The target was a YbjN domain-containing protein from a Chloroflexota bacterium, possibly a single domain of the full protein. Its binding site spanned strands, loops and a helical stretch near the C-terminus.

Target sequence: MSKLDPFLEHLRFLGYEVQPDEQYVRAYHPTRWNLLVREFRGGVLFTTFLGGSAYAKQHPEAYLALINALNRGATVARFYADKDNDLVMEAYWPGPYDRESFAQFMDLWDEDTREHLVQQRDAPRFFE

The starting design was an 86-residue, three-helix minibinder: DEELEREFREVRRELREAVREYGEELLERARESDDEREAERFRDAFNLLLLALANHNYWADKPGDPEPLIRIGRAAIEYYREAAGQ

A model of the two together, with the target as the first chain:
């Protein structure tokens, strides 16, 4: 709870609505990806899920190639398909909160997950 | 409230249909545009639809007021329609 507080306050400053849940904190925003936020291994883990489509299930090699491209281009985020073929977009913050560093982290996260996704020609086919 | 729940499901359906039926067109228009502001509007339209749908999918079964999610979804649909000239 207290370790997350400054991160959550920064997210609120960015316009997120923050709601506690049993295992994590849920944060949503009208123009940014939603976030699940939790303490993890002494740091903070940020996670977003994006639904995999039927096309993603039918074309697993193409889906993995898209995921690989996202990983190659990413600075702070990582990407993988879970057991339900949903895309997991995730980043880990290992240290204590710092306002300027976290602001830069959020900018890079948005670039990795939002801007890079639309640069992939087949992105609309794989997600729903 | 059952009326709000029905509206939530309707917005979610509209978001899913828009992504499925028009997602490729939006990104194709972005790639074809020679005006960067127009291209960014098409990319934003796709991203906002997908963001809103993701919010609806992963929050749909949680307790709470669905009205903010309905507003977010309606805004994404409106933005998409304006960007696409519909």
């Amino acid at each position: 709870m207290s370790k997350l507080d400054p991160f959550l306050e920064h997210l609120r400053f960015l316009g997120y609505e923050v709601q506690p849940d049993e295992q994590y904190v849920r944060a949503y925003h009208p123009t940014r990806w939603n976030l699940l936020v939790r303490e993890f291994r002494g740091g903070v883990l940020f996670t977003t899920f994006l639904g995999g489509s039927a096309y993603a299930k039918q074309h697993p090699e193409a889906y993995l190639a898209l995921i690989n491209a996202l990983n190659r281009g990413a600075t702070v985020a990582r990407f993988y398909a879970d057991k339900d073929n949903d895309l997991v977009m995730e980043a880990y913050w290992p240290g204590p909160y710092d306002r300027e560093s976290f602001a830069q982290f959020m900018d890079l996260w948005d670039e990795d997950t939002r801007e890079h996704l639309v640069q992939q020609r087949d992105a609309p086919r794989f997600f729903e | 409230d059952e009326e709000l729940e029905r509206e939530f499901r309707e917005v979610r359906r509209e978001l899913r249909e828009a992504v499925r039926e028009y997602g490729e067109e939006l990104l194709e228009r972005a790639r074809e545009s020679d005006d960067e502001r127009e291209a960014e509007r098409f990319r934003d339209a796709f991203n906002l639809l997908l963001l809103a749908l993701a919010n609806h999918n992963y929050w749909a079964d949680k307790p709470g007021d669905p009205e903010p999610l309905i507003r977010i979804g309606r805004a994404a649909i409106e933005y998409y329609r304006e960007a696409a000239g519909q």

Every structure and binding outcome here was computed, and none was measured in an assay. Each mutant was built on the best design so far, called the template, and compared with it.

The first mutant combined D44Y, L51V, N55T and W59I on the binder's second helix. D44 had no stable partner, L51 lay against target T31, R32 and W33, N55 against N34, and W59 against Q19, R26 and Y28. The set was a large predicted loss for binding. No reliable bound structure emerged, so shrinking several contacting side chains at once was only a plausible cause.

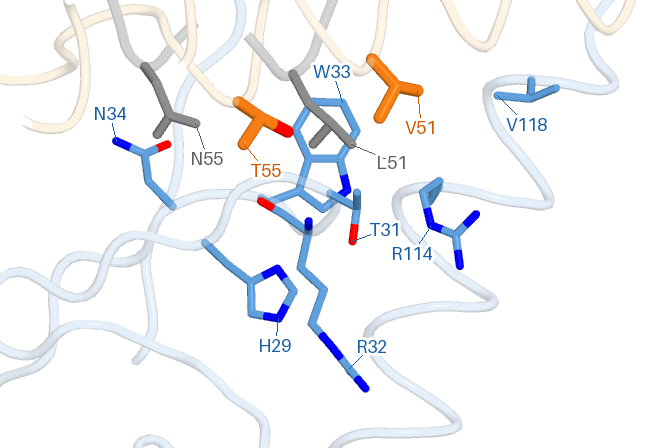
L51V and N55T near target T31, R32, W33 and N34, with old side chains in gray, new ones in orange and target residues in blue. Dashes in these pictures mark polar contacts in a single prediction; the text counts only contacts that most of the models share.

Next came E24D, L27T, L48M and K62E. Binder E24 touched target P124 and formed a salt bridge with R125, L27 rested on V118 and P124, L48 on T31, and K62 paired with D21 beside R26. Predicted affinity fell sharply. The complex could not be modeled with confidence, although an acid facing target D21 and a polar residue facing V118 both looked unfavorable.

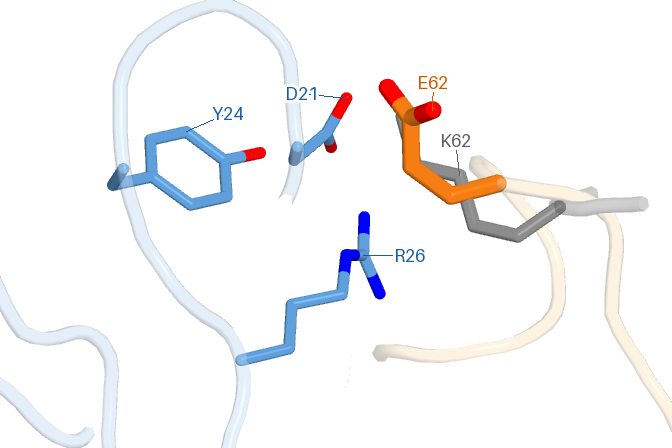
K62E with target D21, Y24 and R26.

E24D was also tried with R31K, D44E and L51K. Binder R31 lay against the like-charged target R121, while E24, D44 and L51 sat as before. This binder was likely much looser than the template. Its placement was uncertain, but a lysine among target T31, R32 and W33 might have put a positive charge where a hydrocarbon had fitted.

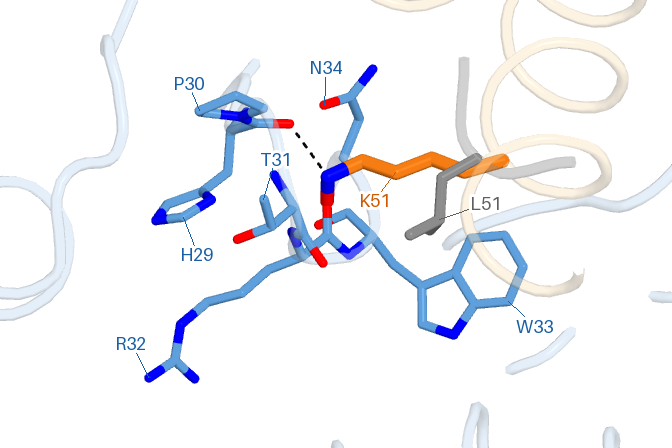
L51K beside the target loop from H29 to N34.

Another mutant joined E24D, L27Y, R31K and D44Q, mainly altering the binder face that met target V118, R121, P124 and R125. It was predicted to be less able to bind. With no dependable pose, the effects of the shorter acid and the bulky tyrosine could not be separated.

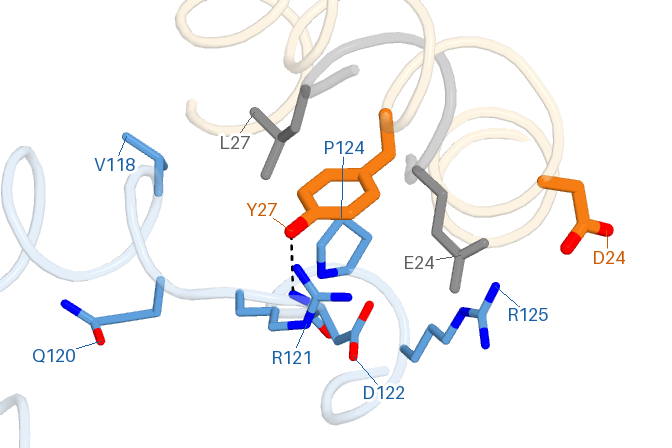
L27Y and E24D near target V118, R121, P124 and R125.

E24K, N57T, Y58F and I72L followed. Besides E24's pairing with target R125, N57 grazed E128, Y58 touched F49 and hydrogen-bonded to D86, and I72 covered Y28 and P30. In the model, the combination appeared to impair binding. The pose was again unresolved, leaving repulsion between binder K24 and target R125 as one possible reason.

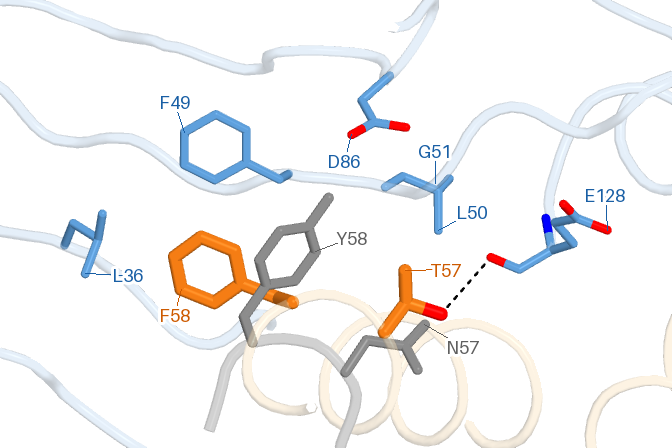
Y58F and N57T near target L36, F49, D86 and E128.

E28D shortened a binder acid that had no lasting contact with the target. Predicted binding held, and the template was unchanged. The aspartate only brushed target R121, suggesting a peripheral position.

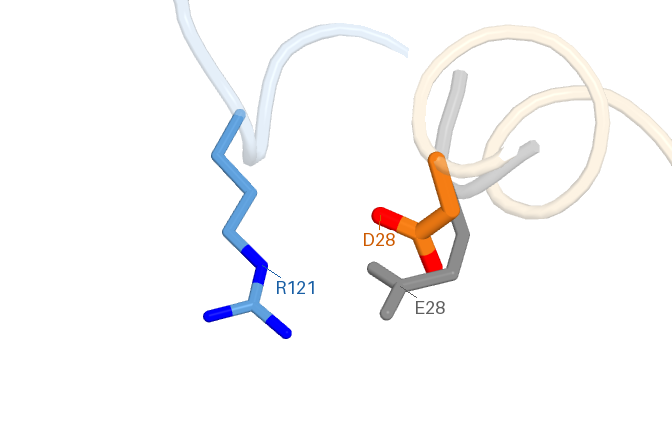
E28D with target R121.

L51I changed the branching of the binder side chain lying on target T31, R32 and W33. It was a predicted gain for binding and became the template. Isoleucine kept R32 and W33 and reached R114 in place of T31. Its shape probably fitted better between the tryptophan ring and the hydrocarbon stems of the arginines.

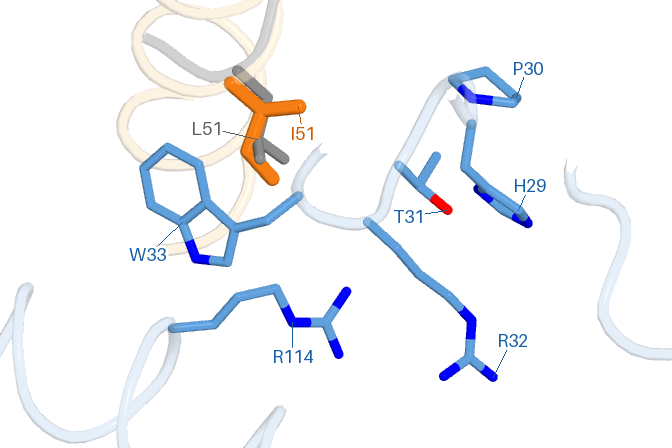
L51I with target T31, R32, W33 and R114.

E24L replaced the binder glutamate that touched target P124 and paired with R125. Computed affinity rose, and this mutant became the template. Leucine kept both neighbors without the salt bridge, while binder W59 settled on target Y28 and N55 left N34. Covering the proline ring and arginine stem was probably worth more than an ion pair, which must compete with water.

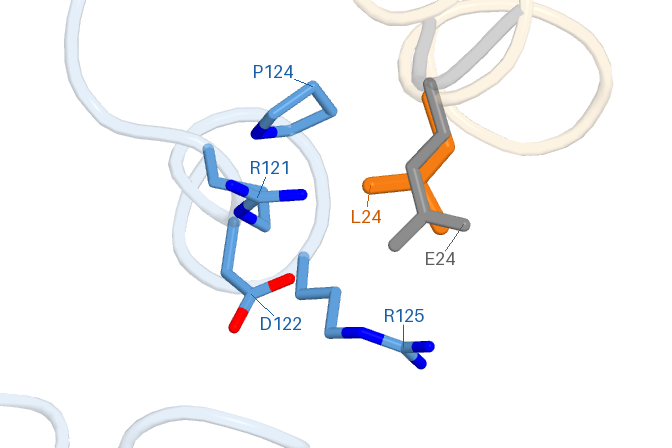
E24L with target R121, D122, P124 and R125.

L27F enlarged the binder residue resting on target V118 and P124. The mutant was likely far looser than the template. Phenylalanine kept both contacts and added A123, and binder R20 paired with target E128, but W59 lost Y28. The contacts did not explain so large a drop, though the ring may have been too bulky to seat well.

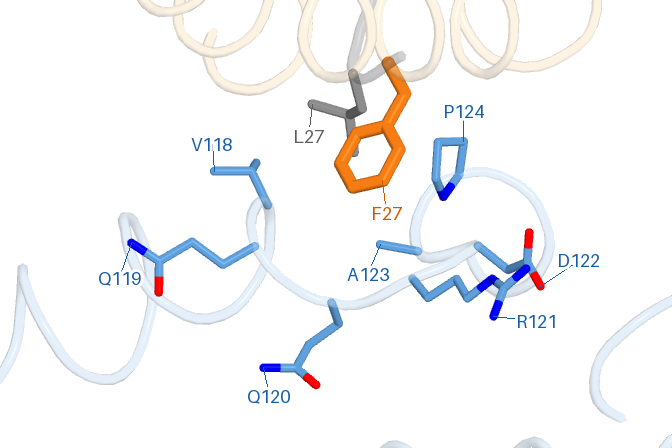
L27F with target V118, A123 and P124.

K62R altered the binder loop residue that paired with target D21 and lay against R26. It was predicted to leave the binder about as able to bind, and was not carried forward. Arginine stayed on R26 and exchanged the salt bridge for a hydrogen bond to Q19, while binder P68 left target Y28. The changes apparently balanced out.

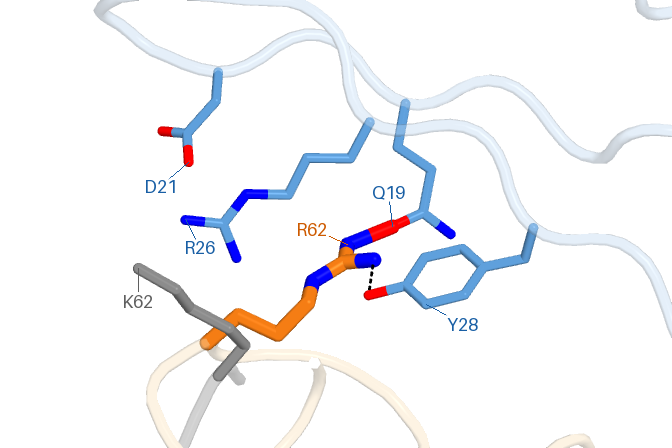
K62R with target Q19, D21, R26 and Y28.

V19L, L24Q, Y58I and L69I were made together. In the template, V19 skimmed target P124 and F127, L24 covered P124 and R125, Y58 lay on R26 and L36, and L69 just reached Y28. The modeled set appeared to impair binding. L19 and I69 packed more closely, but Q24 gave up R125 while bonding to the target's R121 backbone, and I58 made only glancing contacts. Binder W59 and P68 also left the target strand, so thinner packing there may have contributed.

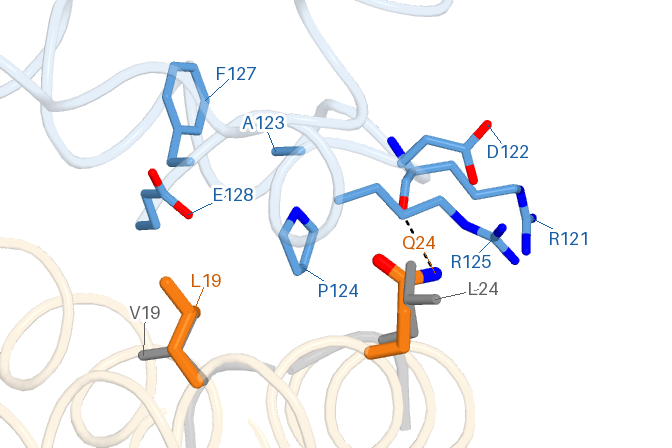
L24Q and V19L near target R121, P124, R125 and F127.

The next mutant carried L27F, R43V, L50F and P68A. Binder L27 and R43 both touched target V118, binder L50 nestled against target W33, L50 and F127, and P68 met Y28. Predicted binding worsened greatly. The binder shifted: F27 and V43 had no stable partners, F50 moved to target P124, and L24 lost its contacts, although A68 kept Y28. The larger rings may have displaced the helices, but L27F alone had already been costly.

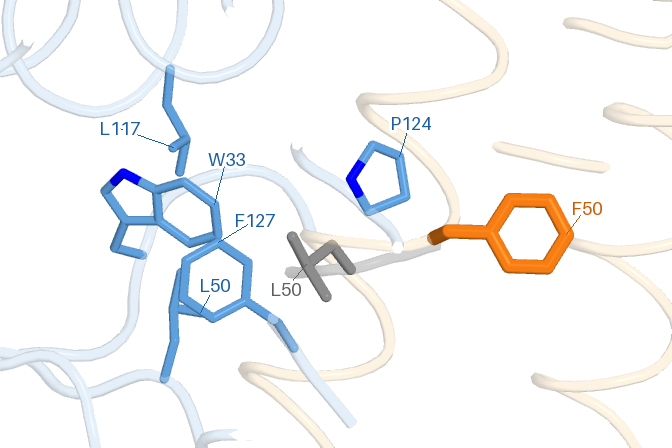
Binder L50F with target W33, L50, L117, P124 and F127.

L53R put a positive charge on the binder position that lay against target E128. It was a large predicted loss for binding. No trustworthy pose was obtained, so the cause was unclear. Despite the nearby acid, leucine's nonpolar packing may have mattered more than a possible salt bridge.

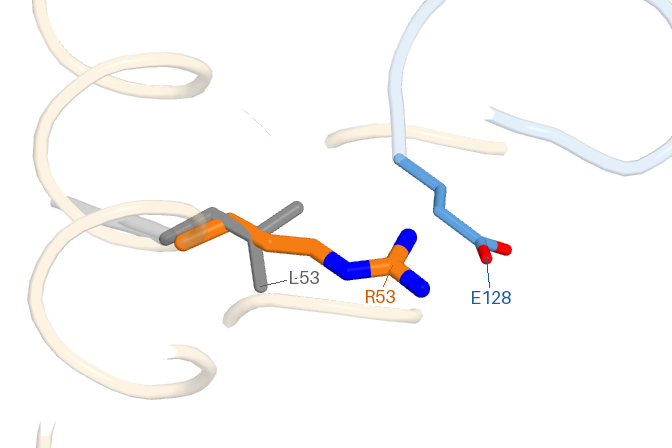
L53R with target E128.

G23I added a side chain where the binder's first helix only grazed target P124. As a result, much of the predicted affinity was lost. The bound arrangement was uncertain, but glycine had probably allowed a close approach that left no room for isoleucine.

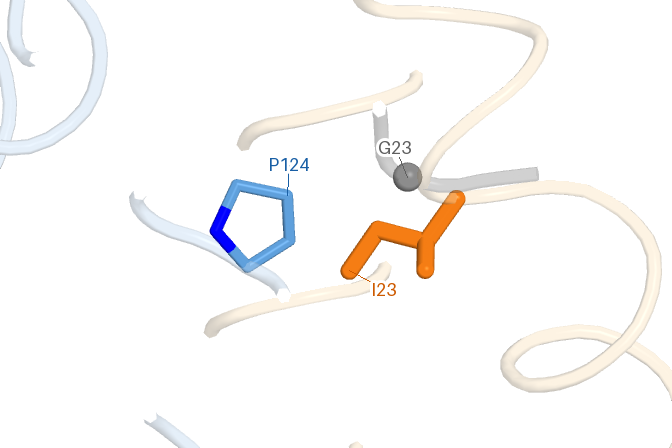
G23I with target P124.

I51L restored the original residue where the template's isoleucine touched target T31, R32, W33 and R114. This binder was likely looser than the template. Leucine kept the loop contacts but lost R114, supporting the inference that isoleucine's reach toward that arginine mattered.

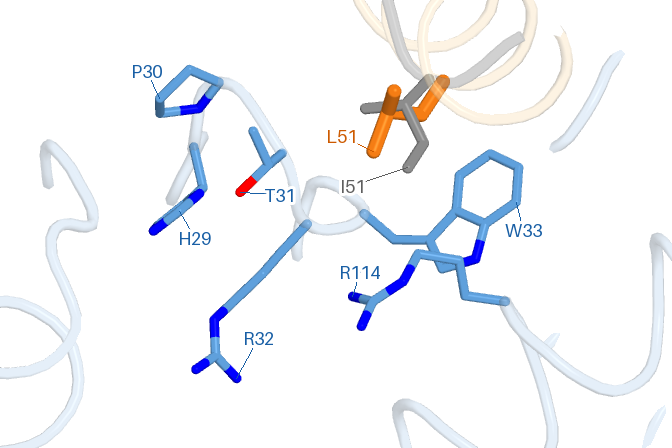
I51L with target T31, R32, W33 and R114.

E28D, N47S, Y58F and K62R were then combined. Binder E28 brushed target R121, N47 lay on R114, Y58 on R26 and L36, and K62 paired with D21 beside R26. The mutant was predicted to be better able to bind and became the template. S47 hydrogen-bonded to target R114, F58 added N34, and R62 kept D21 while bonding to Y24. Binder N55 regained N34, and D28 had no steady partner. E28D and K62R had each been neutral alone, which hinted at N47S or Y58F, but neither was isolated and the replacements may have cooperated.

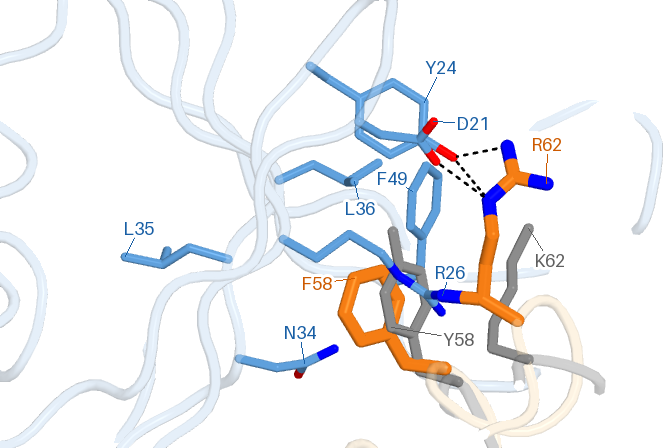
Y58F and K62R near target D21, Y24, R26, N34 and L36.

F46I, L53Q, A54S and L69D replaced nonpolar binder residues: F46 on target V118 and P124, L53 on E128, A54 on W33 and L69 on Y28. In the model, they appeared to impair binding severely. I46 lost P124 and D69 lost Y28, while Q53 stayed on E128. S54 and N55 formed hydrogen bonds to the target backbone, but binder L27 left V118 and binder L50 left target W33 and L50. The new bonds probably could not repay the lost hydrophobic packing.

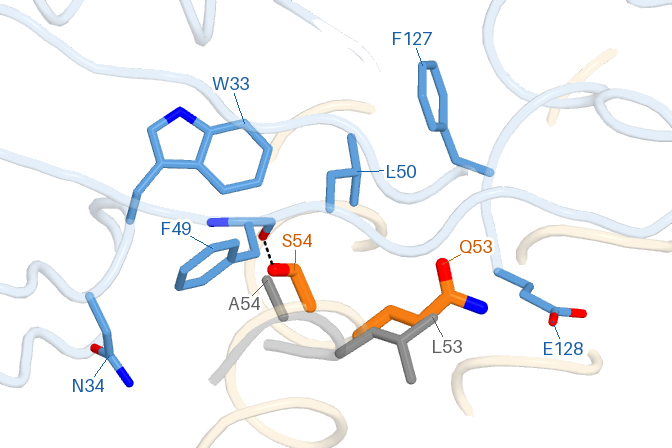
A54S and L53Q near target W33, F49, L50 and E128.

The best design carried E24L, E28D, N47S, L51I, Y58F and K62R. It was predicted to bind far better than the start, with a confidently modeled interface.

Final sequence: DEELEREFREVRRELREAVREYGLELLDRARESDDEREAERFRDAFSLLLIALANHNFWADRPGDPEPLIRIGRAAIEYYREAAGQ

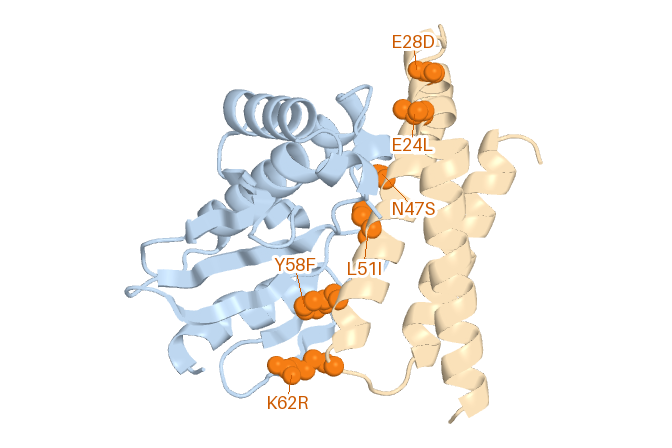
The final complex, with the target in pale blue, the binder in pale orange and side chains that differ from the start as orange spheres.

Overall, the predictions favored closely fitted nonpolar side chains on this target. The firmest evidence was for isoleucine at binder position 51, against target R32, W33 and R114, and leucine at 24, over P124 and R125. Single replacements also supported keeping glycine at 23, leucine at 27 against V118 and P124, and leucine at 53 against E128.

Grouped replacements gave weaker support for binder F46 on target V118 and P124, L50 and A54 on W33, an aromatic ring at 58 on R26 and L36, and a nonpolar residue at 69 on Y28. Polar contacts complemented this packing, with binder D44 and S47 engaging target R114 and a basic residue at 62 facing D21. Position 28 tolerated either acid. The predictions argued against adding bulk at 23 or 27, and against trading fitted hydrophobic side chains for polar ones merely because a charged target residue lay nearby.